Designing a nanobody against UPF0102 protein C8E03_101721

The starting design is a 121-residue nanobody with no well-defined seat on its target, the UPF0102 protein C8E03_101721 from Bacillota. All structures here are modelled, and all binding effects are predicted from them rather than measured.

Target sequence: MNKRSLGDSYECIALLYLQAEGFEIIERNFRCKMGEIDIIAKKDGYLRFIEVKYRSDKRAGNPEEAVNCKKQRLISRSALYYMMKNGYSTDISCCFDVVAILGNEIRLYENAFEYCNDGKAL

Starting design: QVQLVESGGGLVQPGGSLRLSCAASGFTFSDDIDNWVRQPPGKGLEWVSGIRIKTGKTTYADSVEGRFTIIRDNDKKMVYLQMTSLKTEDTAVYYCARYTATRGGIYKLHEGQGTQVTVSS

Folding the sequences together gives this model.
Amino acid sequence: MNKRSLGDSYECIALLYLQAEGFEIIERNFRCKMGEIDIIAKKDGYLRFIEVKYRSDKRAGNPEEAVNCKKQRLISRSALYYMMKNGYSTDISCCFDVVAILGNEIRLYENAFEYCNDGKAL
Amino acid sequence: QVQLVESGGGLVQPGGSLRLSCAASGFTFSDDIDNWVRQPPGKGLEWVSGIRIKTGKTTYADSVEGRFTIIRDNDKKMVYLQMTSLKTEDTAVYYCARYTATRGGIYKLHEGQGTQVTVSS
């Protein structure tokens, strides 16, 4: 049988979970000069920029660990670029979520960090 | 512990209807989420529909909304997918899948073995 296991891909695990939770997936693996965004979605009137963190086991670290400040800045800048490129209004509601995966276990942290603009790097 | 078994697949003509069934064994928790997922020939997995057991809230992929209905019978521990207005692009192996809530808001994925749906004239 040519069956693909749902647990073989952490991206698949994240996408299936988010869709089941009512997220409308807009784009995956958005890339720009500033960085990458794993998943862009809509839910509850928010444009959501979602980072997927994966660990195959506990020795690789806890996937629930916070996204570090450098990564937060890269995601934030990438999100701003995305919104400007796609013509979003400056008063759109947006937030930054994290999906943490350990093996086949998954947890969603909504609003995991705020937009990070303190670098002034242009 | 949780075992999921799909049934009800088969060959049907375009425009036709089918009802898939998923029998669940093991414990069911109120925070569990039941889903239908499909894999078209030569393609990756595609989420179809979900239902949150606690609230009965349903969600659908855009490609099936208005044609497919997910139904949960809590007493019988059954999940169904009622499919209507079937198209050839709905041809796939359909899987029943459950996100089972564990401690602290963590979910574990369980899946069945799949049932084949073929839409062809």
């Amino acid at each position: 049988m040519n069956k693909r296991s749902l647990g073989d891909s952490y991206e698949c695990i994240a996408l299936l979970y988010l869709q089941a939770e009512g997220f409308e997936i807009i784009e995956r693996n958005f890339r720009c000069k500033m960085g990458e965004i794993d998943i862009i979605a809509k839910k509850d009137g928010y444009l959501r920029f979602i980072e997927v963190k994966y660990r195959s086991d506990k020795r690789a670290g806890n996937p629930e660990e916070a996204v570090n400040c450098k990564k937060q800045r890269l995601i934030s800048r990438s999100a701003l670029y995305y919104m400007m490129k796609n013509g979003y209004s400056t008063d759109i509601s947006c937030c930054f979520d994290v999906v943490a995966i350990l093996g086949n276990e998954i947890r969603l942290y909504e609003n995991a960090f705020e937009y990070c603009n303190d670098g002034k790097a242009l | 512990q949780v075992q999921l078994v799909e049934s009800g697949g088969g060959l049907v003509q375009p425009g036709g209807s089918l009802r898939l069934s998923c029998a669940a064994s093991g414990f069911t928790f109120s925070d569990d989420i039941d889903n239908w997922v499909r894999q078209p020939p030569g393609k990756g997995l595609e989420w179809v529909s979900g239902i949150r057991i606690k609230t009965g809230k349903t969600t659908y992929a855009d490609s099936v909304e208005g044609r497919f209905t997910i139904i949960r019978d809590n007493d019988k521990k059954m999940v169904y997918l009622q499919m209507t207005s079937l198209k050839t692009e709905d041809t796939a192996v359909y899987y029943c899948a459950r996100y089972t809530a564990t401690r602290g808001g963590i979910y574990k994925l369980h899946e069945g073995q799949g049932t084949q749906v073929t839409v062809s004239s």

Residues are numbered sequentially along each chain, not by an antibody scheme. Mutations are always in the binder, and each design is made from and compared with the working design, the best so far.

1. R52Q and I106L remove a positive charge and reshape a hydrophobic side chain, neither with an assignable partner. The design scores below the start. It too lacks a reliable placement, so contacts cannot explain the difference.

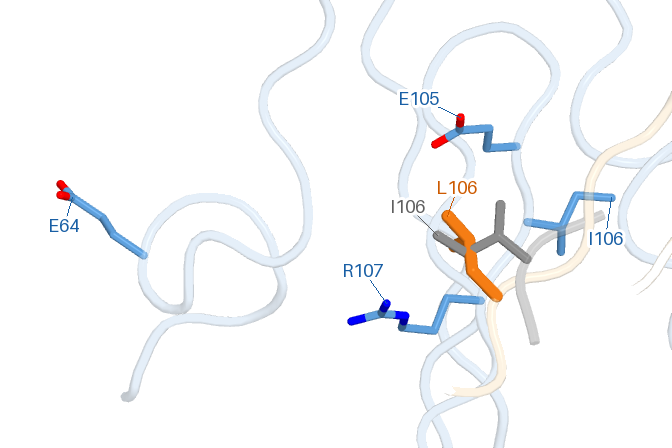
I106L is shown with the old side chain gray, the new one orange, and target Glu64, Glu105, Ile106 and Arg107 blue. The close-ups each come from a single predicted structure, whose polar contacts are dashed; the description keeps to bonds found in a majority of the models.

2. I106L, K108P and L109Q alter the binder's third loop, whose contacts are still undefined. Predicted affinity falls, and the start remains the working design. No clear binding mode emerges; proline may restrict the backbone unhelpfully, but its effect is not isolated.

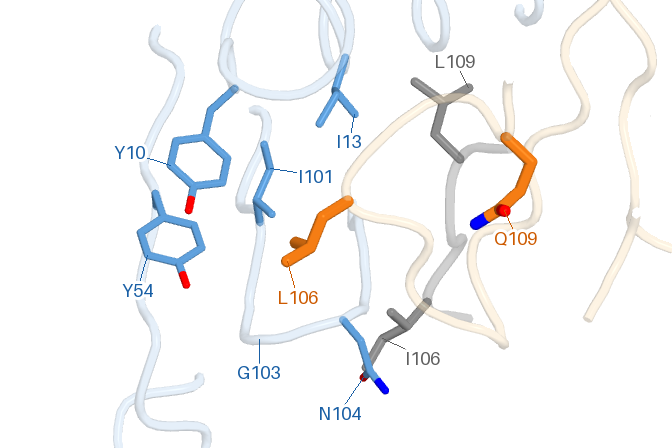
I106L and L109Q are shown near target Tyr10, Ile13 and Asn104, with the old binder laid onto the new pose.

3. R103D and G104H reverse a charge and replace a glycine in the same loop, again without known partners. The calculation favors the pair, and this becomes the working design. The nanobody now has a definite placement, yet its Asp103 makes no stable contact and its His104 only grazes target Arg107. These contacts do not explain the gain.

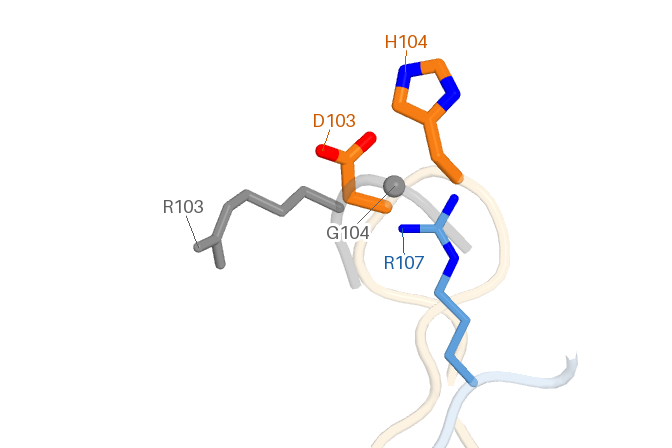
R103D and G104H are shown with target Arg107.

4. I33T and K108E replace an isoleucine resting on target helix residues Tyr17, Ala20 and Glu21, and a lysine lying against target Glu105. The design is far inferior by the score. Its placement becomes uncertain, perhaps because threonine offers less nonpolar surface, or because the new glutamate repels target Glu105.

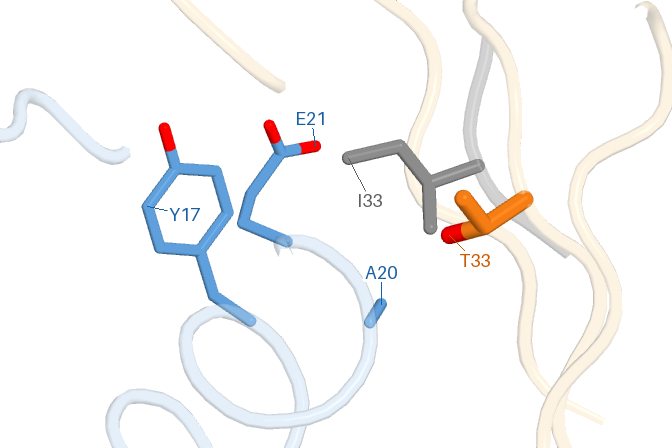
I33T is shown with target Tyr17, Ala20 and Glu21.

5. T102L, H104G and L109F come together. Binder Thr102 has no lasting partner, His104 grazes target Arg107, and Leu109 touches target Leu6 while pairing backbones with target Asn104. Predicted affinity rises, and all three are carried forward. Binder Leu102 meets target Glu105, the Gly104 backbone hydrogen-bonds to target Arg107, and Phe109 spreads across target Leu6, Gly7, Ile13 and Leu16 while adding a hydrogen bond to Asn104. Binder Trp47, Tyr95 and Glu111 gain contacts with target Ala20, Leu6 and Gly7 respectively, as Ile33 leaves target Ala20 and Glu21. A better overall fit seems likely, though no single mutation can be credited.

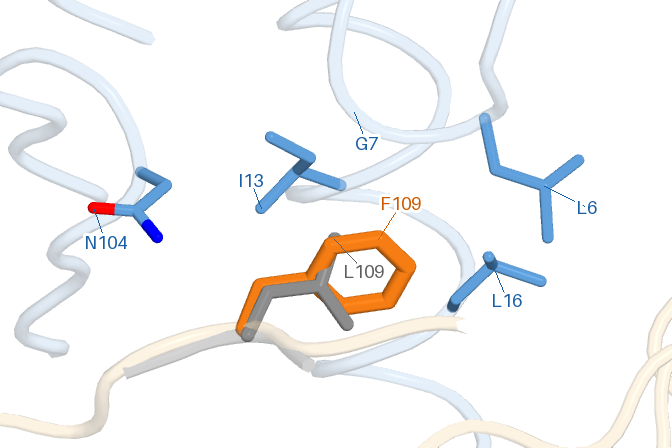
L109F is shown with target Leu6, Gly7, Ile13, Leu16 and Asn104.

6. G104D, Y107W and F109S change the glycine bonded to target Arg107, the phenylalanine on the helical patch, and a tyrosine that lies against target Tyr17 and pairs backbones with target Ile106. The calculation strongly disfavors the design, which has no dependable placement. Serine probably leaves the hydrophobic patch uncovered, and tryptophan may crowd its neighbors.

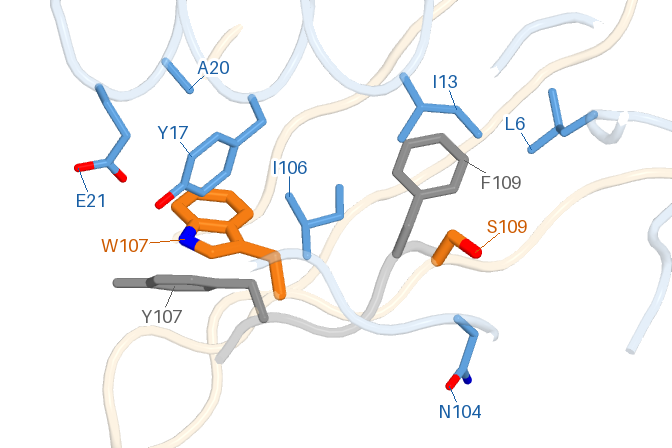
Y107W and F109S are shown with target Leu6, Ile13, Tyr17, Asn104 and Ile106.

7. Y107D alone replaces the ring beside target Tyr17. Predicted affinity falls steeply, and the interface is no longer well defined. Aspartate could in principle make the same backbone hydrogen bond, so the side chain appears to matter: a short, charged group is a poor substitute for aromatic packing.

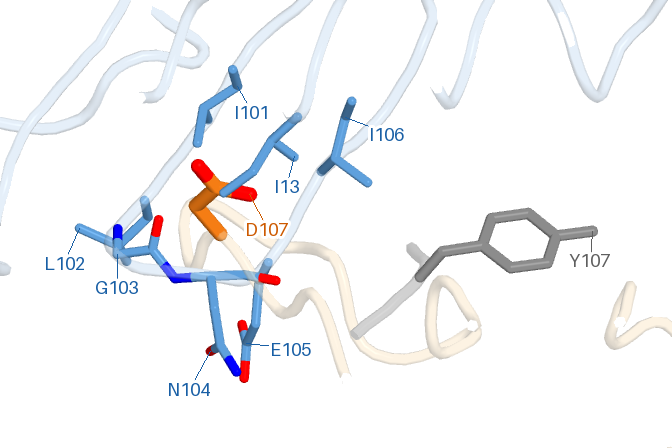
Y107D is shown near target Ile13, Asn104, Glu105 and Ile106, with the variant laid onto the earlier design's pose.

8. Y107L and F109M exchange the rings on target Tyr17 and the Leu6 patch for nonaromatic, hydrophobic side chains. The design scores far below the working design and cannot be placed reliably. Hydrophobicity alone seems insufficient at one or both positions.

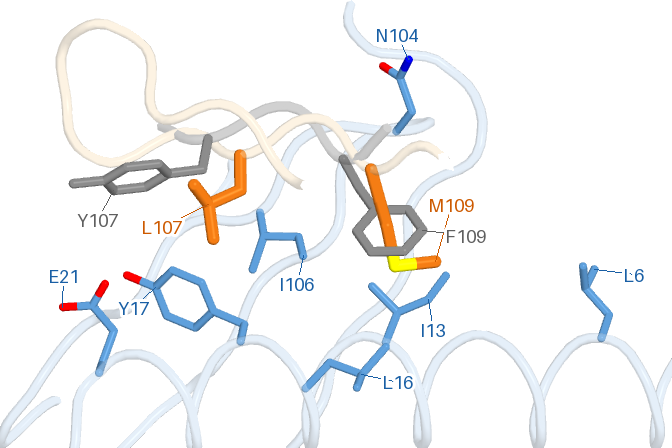
Y107L and F109M are shown with target Leu6, Ile13, Leu16 and Tyr17.

9. F109L alone removes the ring covering target Leu6, Gly7, Ile13 and Leu16. The mutation is predicted to be neutral, and phenylalanine stays. Leucine keeps the backbone hydrogen bonds to target Asn104, although the ring's packing disappears, as does the contact of binder Tyr95 with target Leu6. This suggests that those bonds count for more than the extra packing.

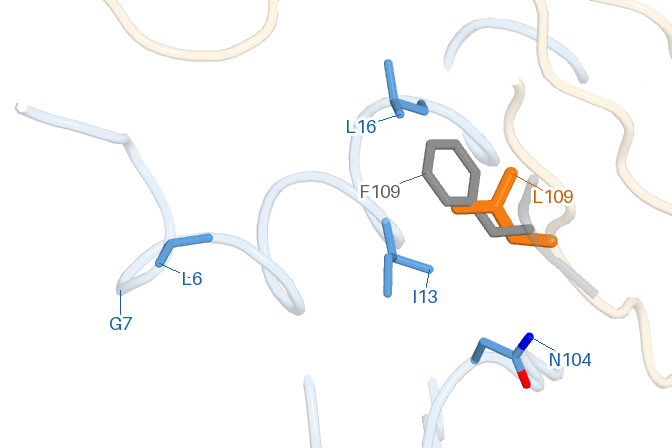
F109L is shown with target Leu6, Gly7, Ile13, Leu16 and Asn104.

10. K54S shortens a second-loop lysine that has no persistent target contact. The result is superior by the score and becomes the working design. Serine has no regular partner either, but binder Ile33 gains contact with target Tyr17 and Glu21. The benefit may be indirect, through the way neighboring loops settle.

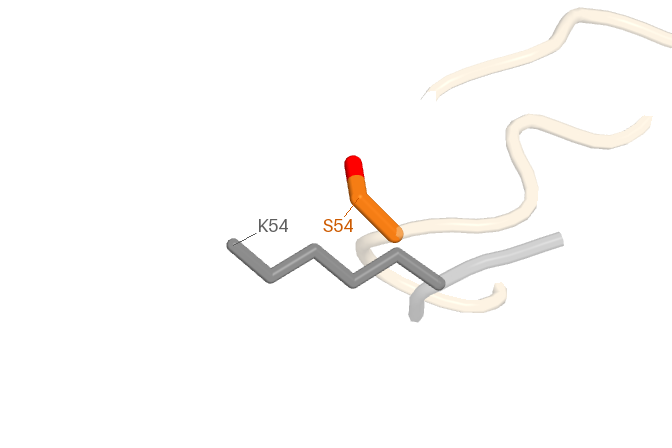
K54S is shown with no target residue close enough to draw.

11. G104D, I106T and F109L alter the glycine bonded to target Arg107, the isoleucine lying across target Glu105 and Arg107, and the ring on the helical patch. The combination is predicted to be deleterious. Binder Asp104 adds a salt bridge to target Arg107, but Thr106 only skims the strand and Leu109 covers less of the patch. Since F109L alone is neutral in design 9, lost packing at binder position 106 or lost glycine flexibility is the likelier cost.

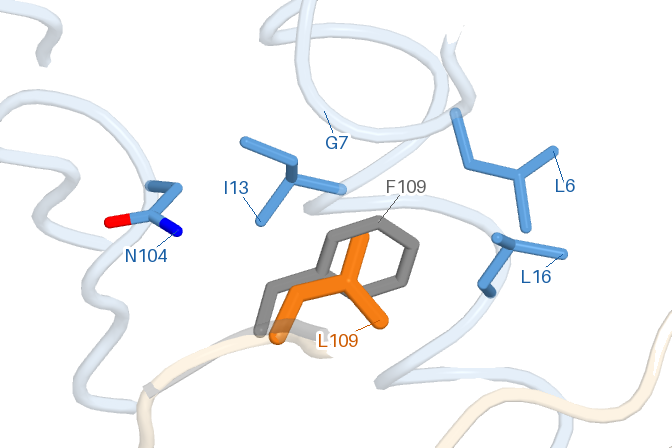
F109L is shown beside target Leu6, Gly7, Ile13, Leu16 and Asn104.

12. I33V and R52M trim the isoleucine touching target Tyr17 and Glu21 and replace the arginine salt-bridged to that same glutamate. Predicted affinity falls sharply, and the placement becomes unreliable. Methionine cannot pair charges and valine has less reach, so both may loosen the hold on this end of the helix.

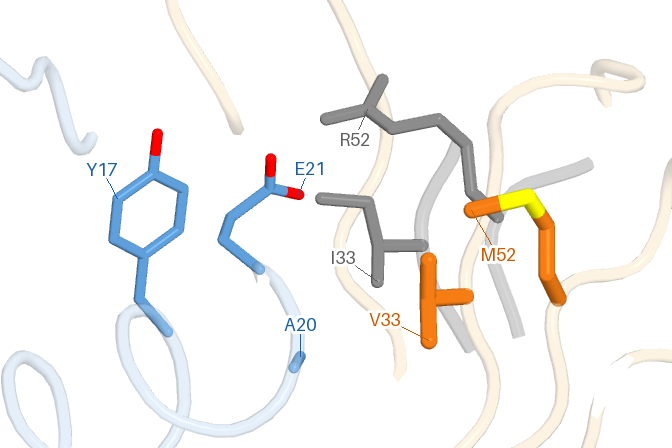
I33V and R52M are shown with target Tyr17, Ala20 and Glu21.

13. R52K and G105E change the arginine paired with target Glu21 and a glycine lightly touching target Ile106 and Arg107. The design is inferior by the score. Lysine preserves the salt bridge and the new glutamate only brushes the strand, but binder Gly104 loses its hydrogen bond to target Arg107. A disturbed third loop is a plausible cause, though lysine may contribute.

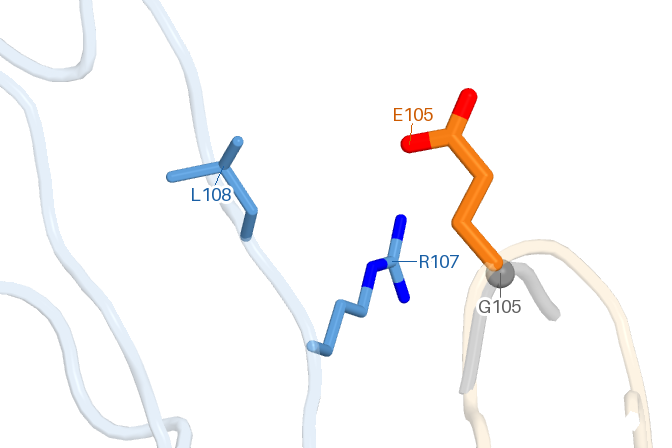
G105E is shown with target Arg107 and Leu108.

14. Y99K, L102F and Y107R all fall in the third loop. Binder Tyr99 nestles against target Leu16, Tyr17 and Ile106 and hydrogen-bonds to the backbone of Ile13 and Tyr17; binder Leu102 and Tyr107 touch target Glu105 and Tyr17 respectively. The calculation heavily disfavors the design and finds no clear binding mode. Putting positive charges where two rings cover largely nonpolar surface is probably costly.

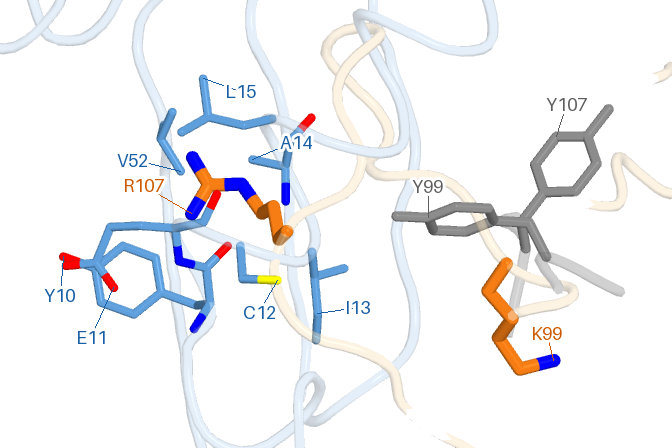
Y99K and Y107R are shown near target Tyr10, Glu11, Ile13 and Ala14, with the variant laid onto the earlier design's pose.

15. T59W and I106D replace a threonine at the fringe of target Gln19, Ala20 and Gly22, and the isoleucine over target Glu105 and Arg107. The pair is predicted to be highly deleterious, leaving the interface unresolved. Aspartate may sacrifice packing and repel target Glu105, while tryptophan may be too bulky.

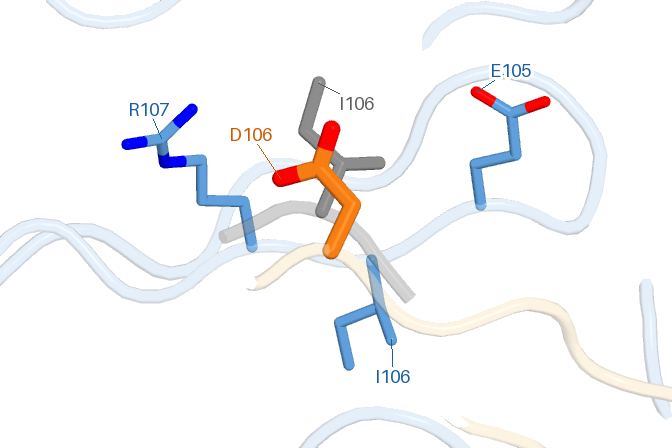
I106D is shown with target Glu105, Ile106 and Arg107.

16. D103R restores arginine in place of an aspartate with no stable partner. The design scores about level with the working design, so aspartate stays. Arginine just reaches target Glu105, while binder Ile106 loses its packing there and Phe109 its packing against target Asn104. Charge at position 103 seems to matter little in this setting.

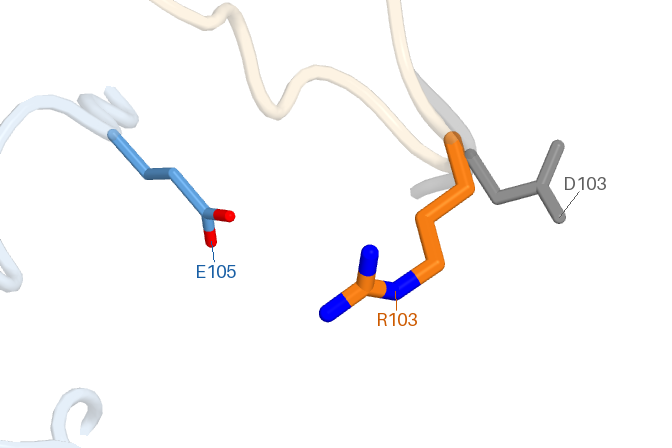
D103R is shown with target Glu105.

The best overall is design 10, which differs from the start by K54S, T102L, R103D and L109F. It scores far above the start, and its interface is predicted with confidence.

Final design: QVQLVESGGGLVQPGGSLRLSCAASGFTFSDDIDNWVRQPPGKGLEWVSGIRISTGKTTYADSVEGRFTIIRDNDKKMVYLQMTSLKTEDTAVYYCARYTALDGGIYKFHEGQGTQVTVSS

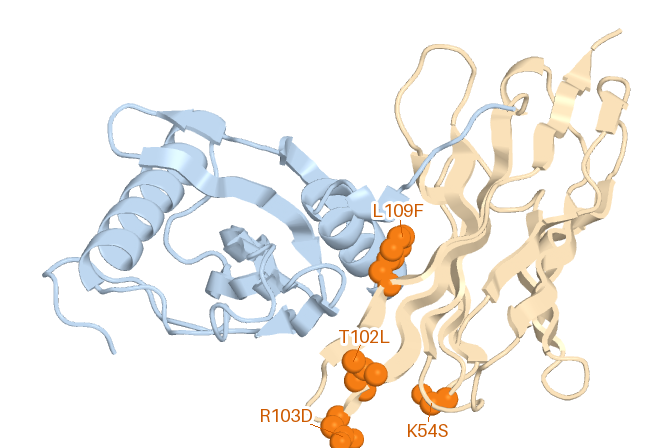
The final complex is shown with the target pale blue, the binder pale orange, and side chains that differ from the start as orange spheres.

The predictions favor a binder that covers the target's helical face while pairing backbones with target Asn104 and Ile106. On the binder, the clearest preference is for tyrosine at 107. Tyr99 and Ile33 also appear worth keeping against target Tyr17, as does a positive residue at 52 facing target Glu21, although these are tested only in combinations. Binder position 109 accepts phenylalanine or leucine, while isoleucine at 106 and glycines at 104 and 105 seem to suit the strand, where binder Leu102 and Lys108 meet target Glu105. Binder Val37, Leu45, Trp47, Tyr95 and Glu111 complete the modelled interface but are never varied, and serine is preferred to lysine at 54.

The calculation disfavors designs that put charged or small polar groups in place of the binder's packing residues at 33, 99, 106, 107 and 109, even when a new salt bridge forms nearby.